The target is a carboxymuconolactone decarboxylase family protein from Vibrio.

Target sequence, possibly a single domain (residues written without a prefix): MSWKERELATIAALANMNGVNSQLQAHYLIAMKNGVTPTQLKNFIDVMREECGEHIALNAADVLNTVLN

Starting antibody Fv (H: for heavy and L: for light, each chain numbered sequentially): VH: QVQLLESGGKLVKPGGSLRLSCAASGFTLSNSVIIWIRQAPGKGLEWISYIDGQIDLIIYADSLMGRFTISRDNAKNSLYLQMNSLRTEDTAVYYCARAELVIFGNNFVYRPIAHWGQGTLVTVSS VL: DIVMTQSPLSLPVTPGEPASISCRSSQSLVFQGGNNRFEWYLQKPGQSPQLLIYLASNRFSGVPDRFSGSGSGTDFTLKISRVEAEDAGVYYCMQLFERPFTFGGGTKVEIK

Backbone model:
Amino acid sequence: MSWKERELATIAALANMNGVNSQLQAHYLIAMKNGVTPTQLKNFIDVMREECGEHIALNAADVLNTVLN
Amino acid sequence: QVQLLESGGKLVKPGGSLRLSCAASGFTLSNSVIIWIRQAPGKGLEWISYIDGQIDLIIYADSLMGRFTISRDNAKNSLYLQMNSLRTEDTAVYYCARAELVIFGNNFVYRPIAHWGQGTLVTVSS
Amino acid sequence: DIVMTQSPLSLPVTPGEPASISCRSSQSLVFQGGNNRFEWYLQKPGQSPQLLIYLASNRFSGVPDRFSGSGSGTDFTLKISRVEAEDAGVYYCMQLFERPFTFGGGTKVEIK
């Protein structure tokens, strides 16, 4: 499993948990520092929408928005 | 001051097309979440689409069956709703609204639909 | 689809009296930290809707403190402690939990 795949798996796990948005923010930043693009993260959020539900995807998107700016 | 202004509503025949505009002032549309909502005369509210401009994410109500499409003109700070194959049941006042990002002390985030435009009336009739 | 059921449909109120509006969702709206992806709006005659309450219980900026929201899961209540003339209109609840995002049918508050 590549480092990118491990980071995305961690992001998916955190996005499905309650009360871990600080950790989710940190792992978004780690992923981007290590070469995952914002576009790749958006596409991953779309996968989470289809697999996990709208409220999970909306939270994941809102947390991503906090670190993109 | 945050403001949204819808325009372009008019009378069209069934099967026709119409483009509505949502012009934003007091904030940058491309960094915002916008929601389209409609209200048939004398009826309740119906969600149409959810647009996160910061990550280029657009969600449509499945009931629209691909007939409506969102586009954006960042230079004009404007969002467009292209409506095709219009039906009489599409007759409504169309609103655009901004969902403001709120961050709480434990990094909990939420987007209340805080600012609504005035609406623009679309009438679909023979 | 999540069905949002409001009651009553119509609520005549004497100025200065309390009012209570109920909204029930067909499934739980609970999200992170016990929060609910649920909002209340007021649409005054001839106007667009305006946000009153978000996350079931948080008053939006500028909303008078006579408005309060409560409830969790599937049962939500909006209370007005002392109704004023400008409170007349149609009140809507809304869920932002799952698509399609849906509204209640509305509660018309009329001043007697």

Every structure here, and every gain, loss or tie in binding, is computed rather than measured.

## Variant 1: H:L57T and L:N35Y

With H:L57T and L:N35Y set against the starting design, the predicted advantage goes to the variant. In CDR-H2, H:L57 lies against the target's R49, whereas the smaller, polar threonine only grazes K42, D46 and R49. Position L:35, in CDR-L1, has no lasting target contact before or after. Elsewhere, H:F108 meets G19, and L:R99 loses a close like-charge approach to R49. Relief of that repulsion may help, but neither mutation can be credited alone. Both enter the working design.

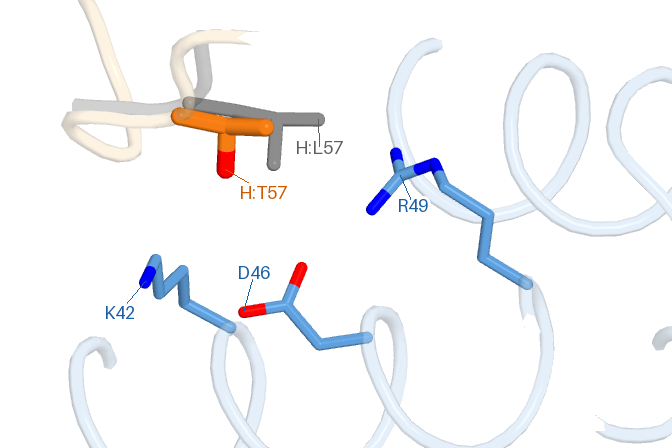
H:L57T beside K42, D46 and R49, with the old side chain gray, the new one orange and target residues blue. Only one of the repeated predictions is pictured each time, with dashes for its possible hydrogen bonds; the description keeps to bonds found in a majority of the models.

## Variant 2: L:E98Y

Predicted binding by the L:E98Y variant trails that of the working design. The CDR-L3 glutamate rests against G53 and E54 and hydrogen-bonds to H55 and the E54 backbone. Tyrosine retains only the packing with E54. L:F31 gains contact with H55, but L:R99 trades its packing against R49 for the like-charge approach, and the H:N107–S22 hydrogen bond and H:F108–G19 contact disappear. The glutamate's lost hydrogen bonds are a likely cost, and L:E98 stays.

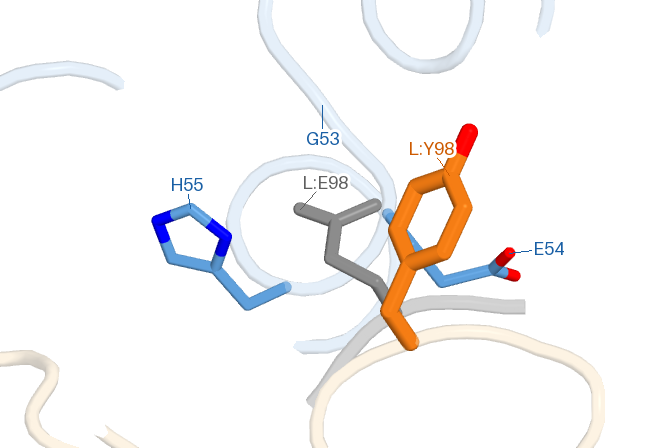
L:E98Y with target residues G53, E54 and H55.

## Variant 3: L:E98H

Modelled with the target, the L:E98H variant appears to be a weaker binder. Histidine merely brushes E54 and makes none of the glutamate's hydrogen bonds. Again L:F31 gains H55 while L:R99 loses its packing with R49. Since both rings fall short, the site seems to suit a flexible carboxylate that can accept hydrogen bonds, despite the acidic E54 nearby. The working design keeps L:E98.

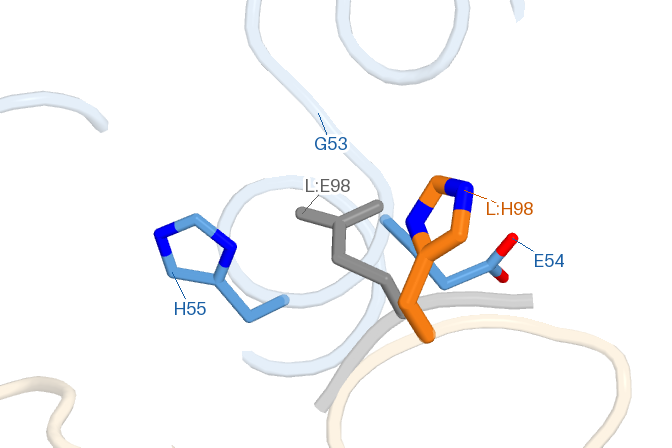
L:E98H shown against G53, E54 and H55.

## Variant 4: L:L96Y

With L:L96Y, predicted binding goes down sharply. The CDR-L3 leucine makes only glancing contact with L58, and the tyrosine variant cannot be placed reliably on the target, so its contacts are unknown. One possibility is that the larger ring crowds the loop carrying L:F97, L:E98 and L:R99. The mutation is dropped.

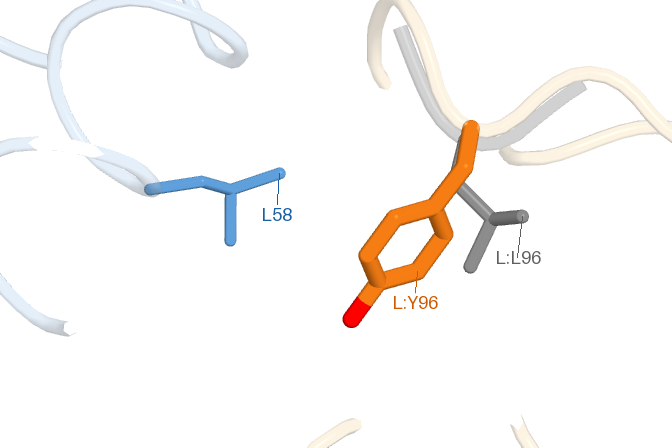
L:L96Y near L58, with the variant laid onto the working design's pose.

## Variant 5: H:Q54R

When H:Q54R is modelled, the complex is greatly destabilized. The CDR-H2 glutamine lies against N65, while the arginine variant yields no trustworthy binding geometry. A longer, positively charged side chain may be hard to accommodate beside this helix, though there are no contacts to confirm it. H:Q54 remains.

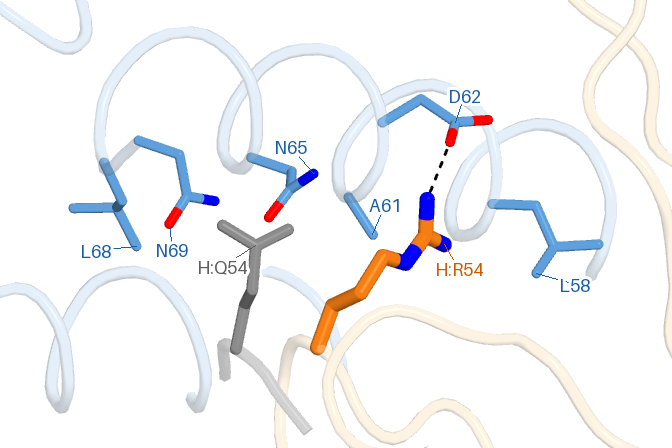
H:Q54R with L58, A61, D62, N65, L68 and N69.

## Variant 6: L:G33Q

The computed verdict on L:G33Q is beneficial. The CDR-L1 glycine hydrogen-bonds through its backbone to N18, in a target loop. Glutamine preserves that bond and adds packing against G19, while H:F108 loses its own contact there. Because G19 has no side chain, its backbone is open to close approach, and the glutamine plausibly takes advantage of this. L:G33Q joins the working design.

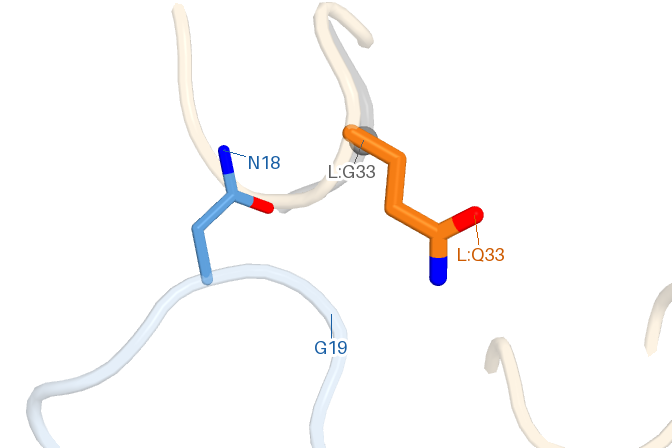
L:G33Q beside target residues N18 and G19.

## Variant 7: H:F108L

H:F108L against the working design gives a predicted advantage to the variant. Phenylalanine and leucine at this CDR-H3 position both just skim N21, and the only contact gained is between L:F31 and H55. The local contacts do not explain the improvement, although a smaller hydrophobic residue might let the loops settle better. H:F108L is carried forward.

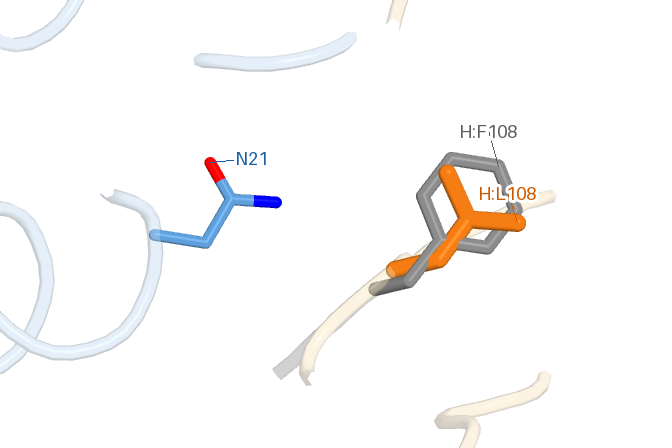
H:F108L next to target residue N21.

## Variant 8: H:L101Y

Binding by the H:L101Y variant is predicted to fall below that of the working design. The CDR-H3 leucine sits against D62. Tyrosine keeps that contact, hydrogen-bonds to the D62 backbone and reaches T66, but H:I103 loses its hold on T66. The ring may be displacing a neighbour that already fits, at a cost the new hydrogen bond does not repay. H:L101 is retained.

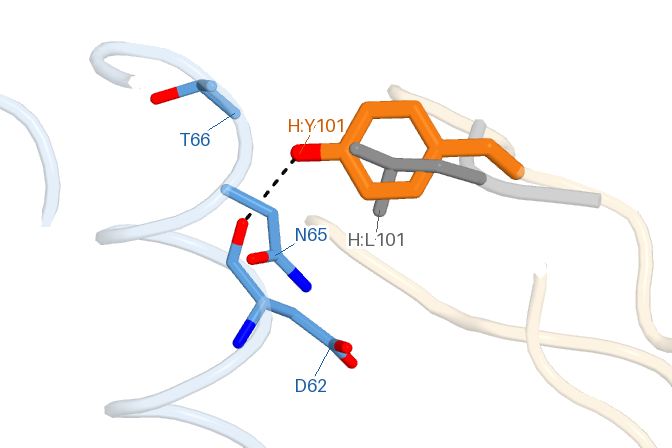
H:L101Y alongside D62, N65 and T66.

## Variant 9: H:V109W

In the modelled complex, the H:V109W variant looks like a much weaker binder. Valine, also in CDR-H3, contacts D62, while tryptophan spreads over N21, D62, V63 and T66. H:N107 gains packing with G19 and hydrogen bonds to the G19 and N21 backbones. However, the H:I103–T66 and L:Q32–N59 contacts are lost. The indole probably forces its surroundings to rearrange, so touching more of the target need not mean fitting it better. H:V109 stays.

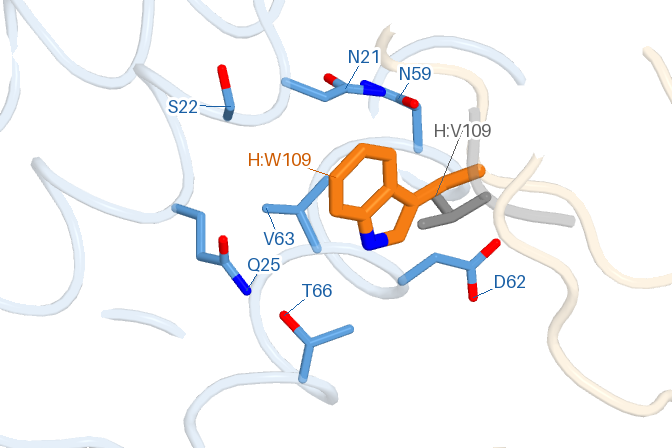
H:V109W among N21, S22, Q25, N59, D62, V63 and T66.

## Variant 10: L:F97T and L:R99N

With L:F97T and L:R99N together, expected binding drops steeply. In the working design, L:F97 lies against H55 and shares a backbone-to-backbone hydrogen bond with it. L:R99 runs along R49 and E54 and forms salt bridges with E50 and E54. The variant has no dependable pose. Removing both an aromatic surface and a complementary charge from CDR-L3 could account for this, but their shares cannot be separated. Neither mutation is kept.

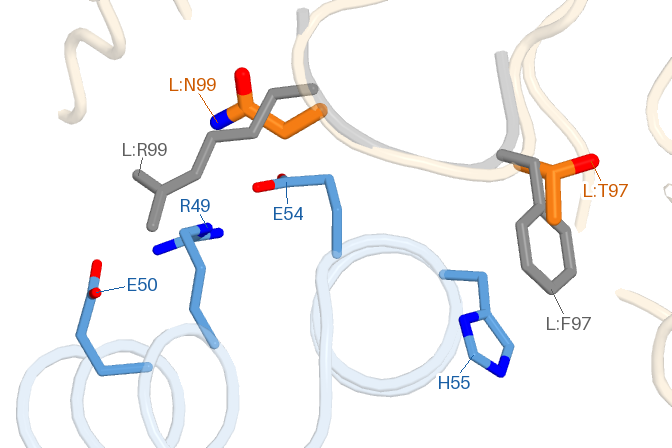
L:F97T and L:R99N near R49, E50, E54 and H55, overlaid on the working design's pose.

## Variant 11: L:R99W

Modelling L:R99W gives a far less stable complex. Tryptophan covers R49 and E54 and extends to A57 and L58, but it cannot replace the arginine's salt bridges. The heavy chain's contacts also shift: H:Q54 gains L68, H:V109 gains T66 and the H:D56 backbone bonds to K42, while the H:I55–K42, H:L101–D62 and H:I103–T66 contacts vanish. Together with the asparagine variant, this suggests that E50 and E54 need a positive partner. L:R99 remains.

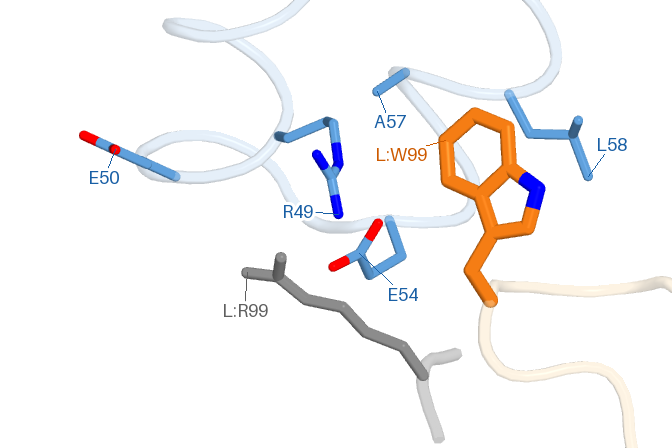
L:R99W with R49, E50, E54, A57 and L58.

## Variant 12: H:Y50L and H:N107S

The pairing of H:Y50L and H:N107S is computed to be strongly detrimental. H:Y50 in CDR-H2 rests on the hydrophobic L58, and H:N107 in CDR-H3 hydrogen-bonds to N21 through its backbone. No reliable arrangement emerges for the variant. Leucine may cover L58 less well, or serine may alter the loop that presents that backbone, but neither mutation is tested alone. Both are discarded.

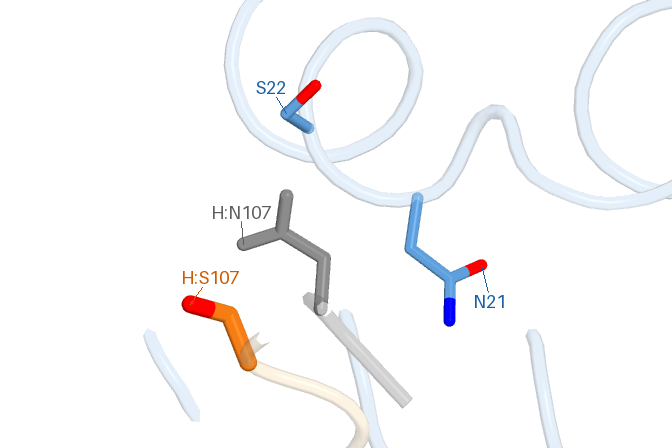
H:N107S near N21 and S22, with the variant superimposed on the working design's pose.

## Variant 13: H:Q54A

H:Q54A versus the working design is a predicted tie. Glutamine here contacts N65 and hydrogen-bonds to its backbone, whereas alanine only lightly touches N65 and L68. H:R111 picks up a hydrogen bond to N65, which may compensate. The glutamine thus seems dispensable, and the earlier arginine result more likely reflects added length or charge than the loss of the amide. The working design keeps H:Q54.

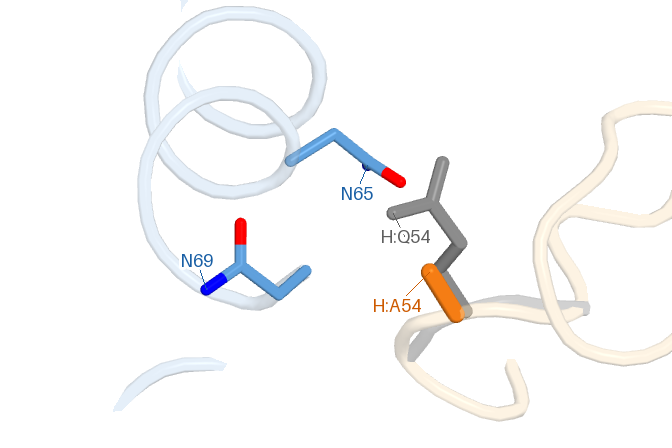
H:Q54A beside N65 and N69.

## Variant 14: H:D52E and H:I103S

Predicted binding with H:D52E and H:I103S lags behind the working design. In CDR-H2, H:D52 hydrogen-bonds to N65 but sits close to the like-charged D62; glutamate keeps the bond and avoids that approach. In CDR-H3, serine scarcely reaches T66, which H:I103 covers. H:Q54 gains L68 but loses its bond to the N65 backbone, and L:R99 loses packing with E54. Poorer coverage of T66 may outweigh any electrostatic relief, though the pair does not isolate either effect. Neither is adopted.

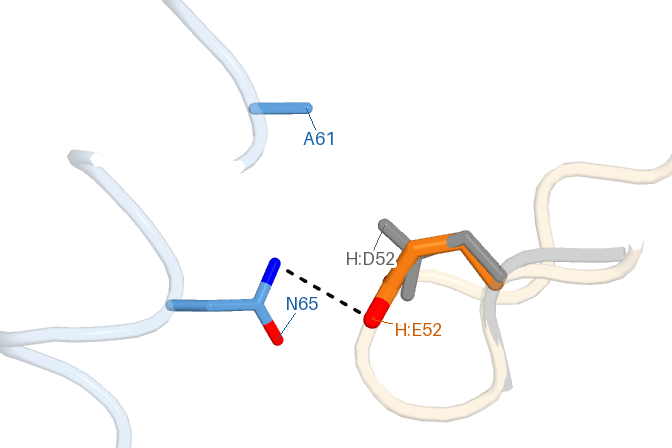
H:D52E with target residues A61 and N65.

## Variant 15: H:I55L

As modelled, the H:I55L variant seems no different as a binder. The CDR-H2 isoleucine contacts K42, and leucine adds A61 and L64, while H:Q54 loses its hydrogen bond to the N65 backbone. These changes may offset each other, with either aliphatic shape suiting this partly hydrophobic patch. H:I55 stays.

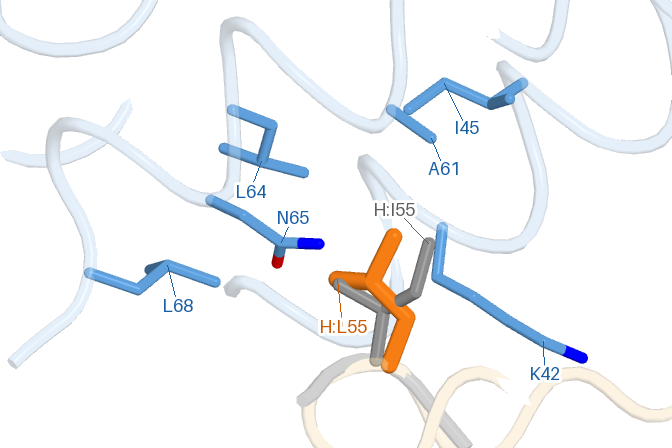
H:I55L among K42, I45, A61, L64, N65 and L68.

## Variant 16: L:L96I

With L:L96I, predicted binding stays about where it is. Isoleucine, like leucine, sits at the edge of contact with L58, and nothing else changes at the interface. Given the tyrosine result, this position appears to tolerate a similar-sized aliphatic residue much better than a bulky ring. L:L96 is left in place.

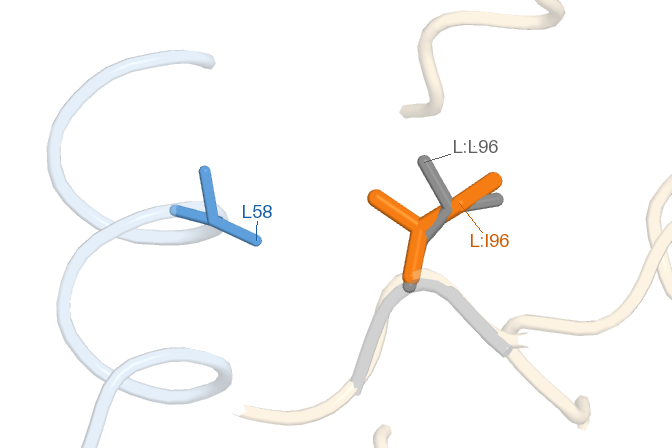
L:L96I near target residue L58.

## Variant 17: L:F97L

When L:F97L is modelled, the complex is destabilized. Leucine preserves both the packing and the backbone hydrogen bond with H55, and the only contact lost is between L:Q32 and N59. The contacts therefore explain little, but a flat aromatic ring may complement the histidine better than a branched chain does. L:F97 is retained.

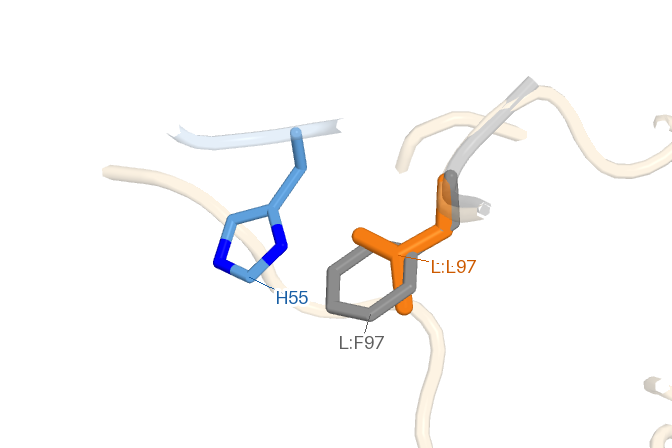
L:F97L beside target residue H55.

## The resulting design

The best design overall is variant 7, which carries H:L57T, H:F108L, L:G33Q and L:N35Y. It is predicted to bind far better than the starting design, and its interface is modelled with confidence.

Final sequence: VH: QVQLLESGGKLVKPGGSLRLSCAASGFTLSNSVIIWIRQAPGKGLEWISYIDGQIDTIIYADSLMGRFTISRDNAKNSLYLQMNSLRTEDTAVYYCARAELVIFGNNLVYRPIAHWGQGTLVTVSS VL: DIVMTQSPLSLPVTPGEPASISCRSSQSLVFQQGYNRFEWYLQKPGQSPQLLIYLASNRFSGVPDRFSGSGSGTDFTLKISRVEAEDAGVYYCMQLFERPFTFGGGTKVEIK

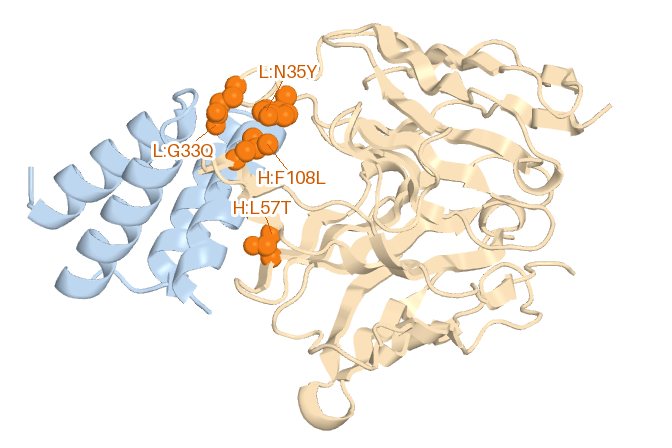
The whole final complex, with the target pale blue, the binder pale orange and side chains that differ from the start as orange spheres.

## What this target wants

The predictions favor a binder that matches the mostly helical surface from R49 to T66 closely. At its E50–H55 end, they favor arginine at L:99 to pair with E50 and E54, glutamate at L:98 to hydrogen-bond with H55 and the E54 backbone, and phenylalanine at L:97 against H55. Every replacement tried at these positions lowers predicted binding. Nearby, H:Y50, L:F101 and L:R37 cover L58, although none is tested alone.

Around D62 and T66, the models favor moderate-sized aliphatic residues: H:L101, H:V109 and probably H:I103. Every posed variant that loses the H:I103–T66 packing fares worse. H:R111 supplies a salt bridge to D62 and H:D52 a hydrogen bond to N65, though their individual worth is unknown.

The gains come from the margins. Glutamine at L:33 is favored against the N18–G19 loop, where L:Q32 also bonds to the target backbone, and leucine is preferred to phenylalanine at H:108. H:T57 and L:Y35 are supported only as a pair. Alanine at H:54, leucine at H:55 and isoleucine at L:96 are each tolerated without predicted benefit.

The predictions argue against arginine at H:54 and against introducing bulky rings at H:101, H:109, L:96, L:98 or L:99. Added contact is a poor trade here when it costs an existing salt bridge, hydrogen bond or well-fitted neighbour.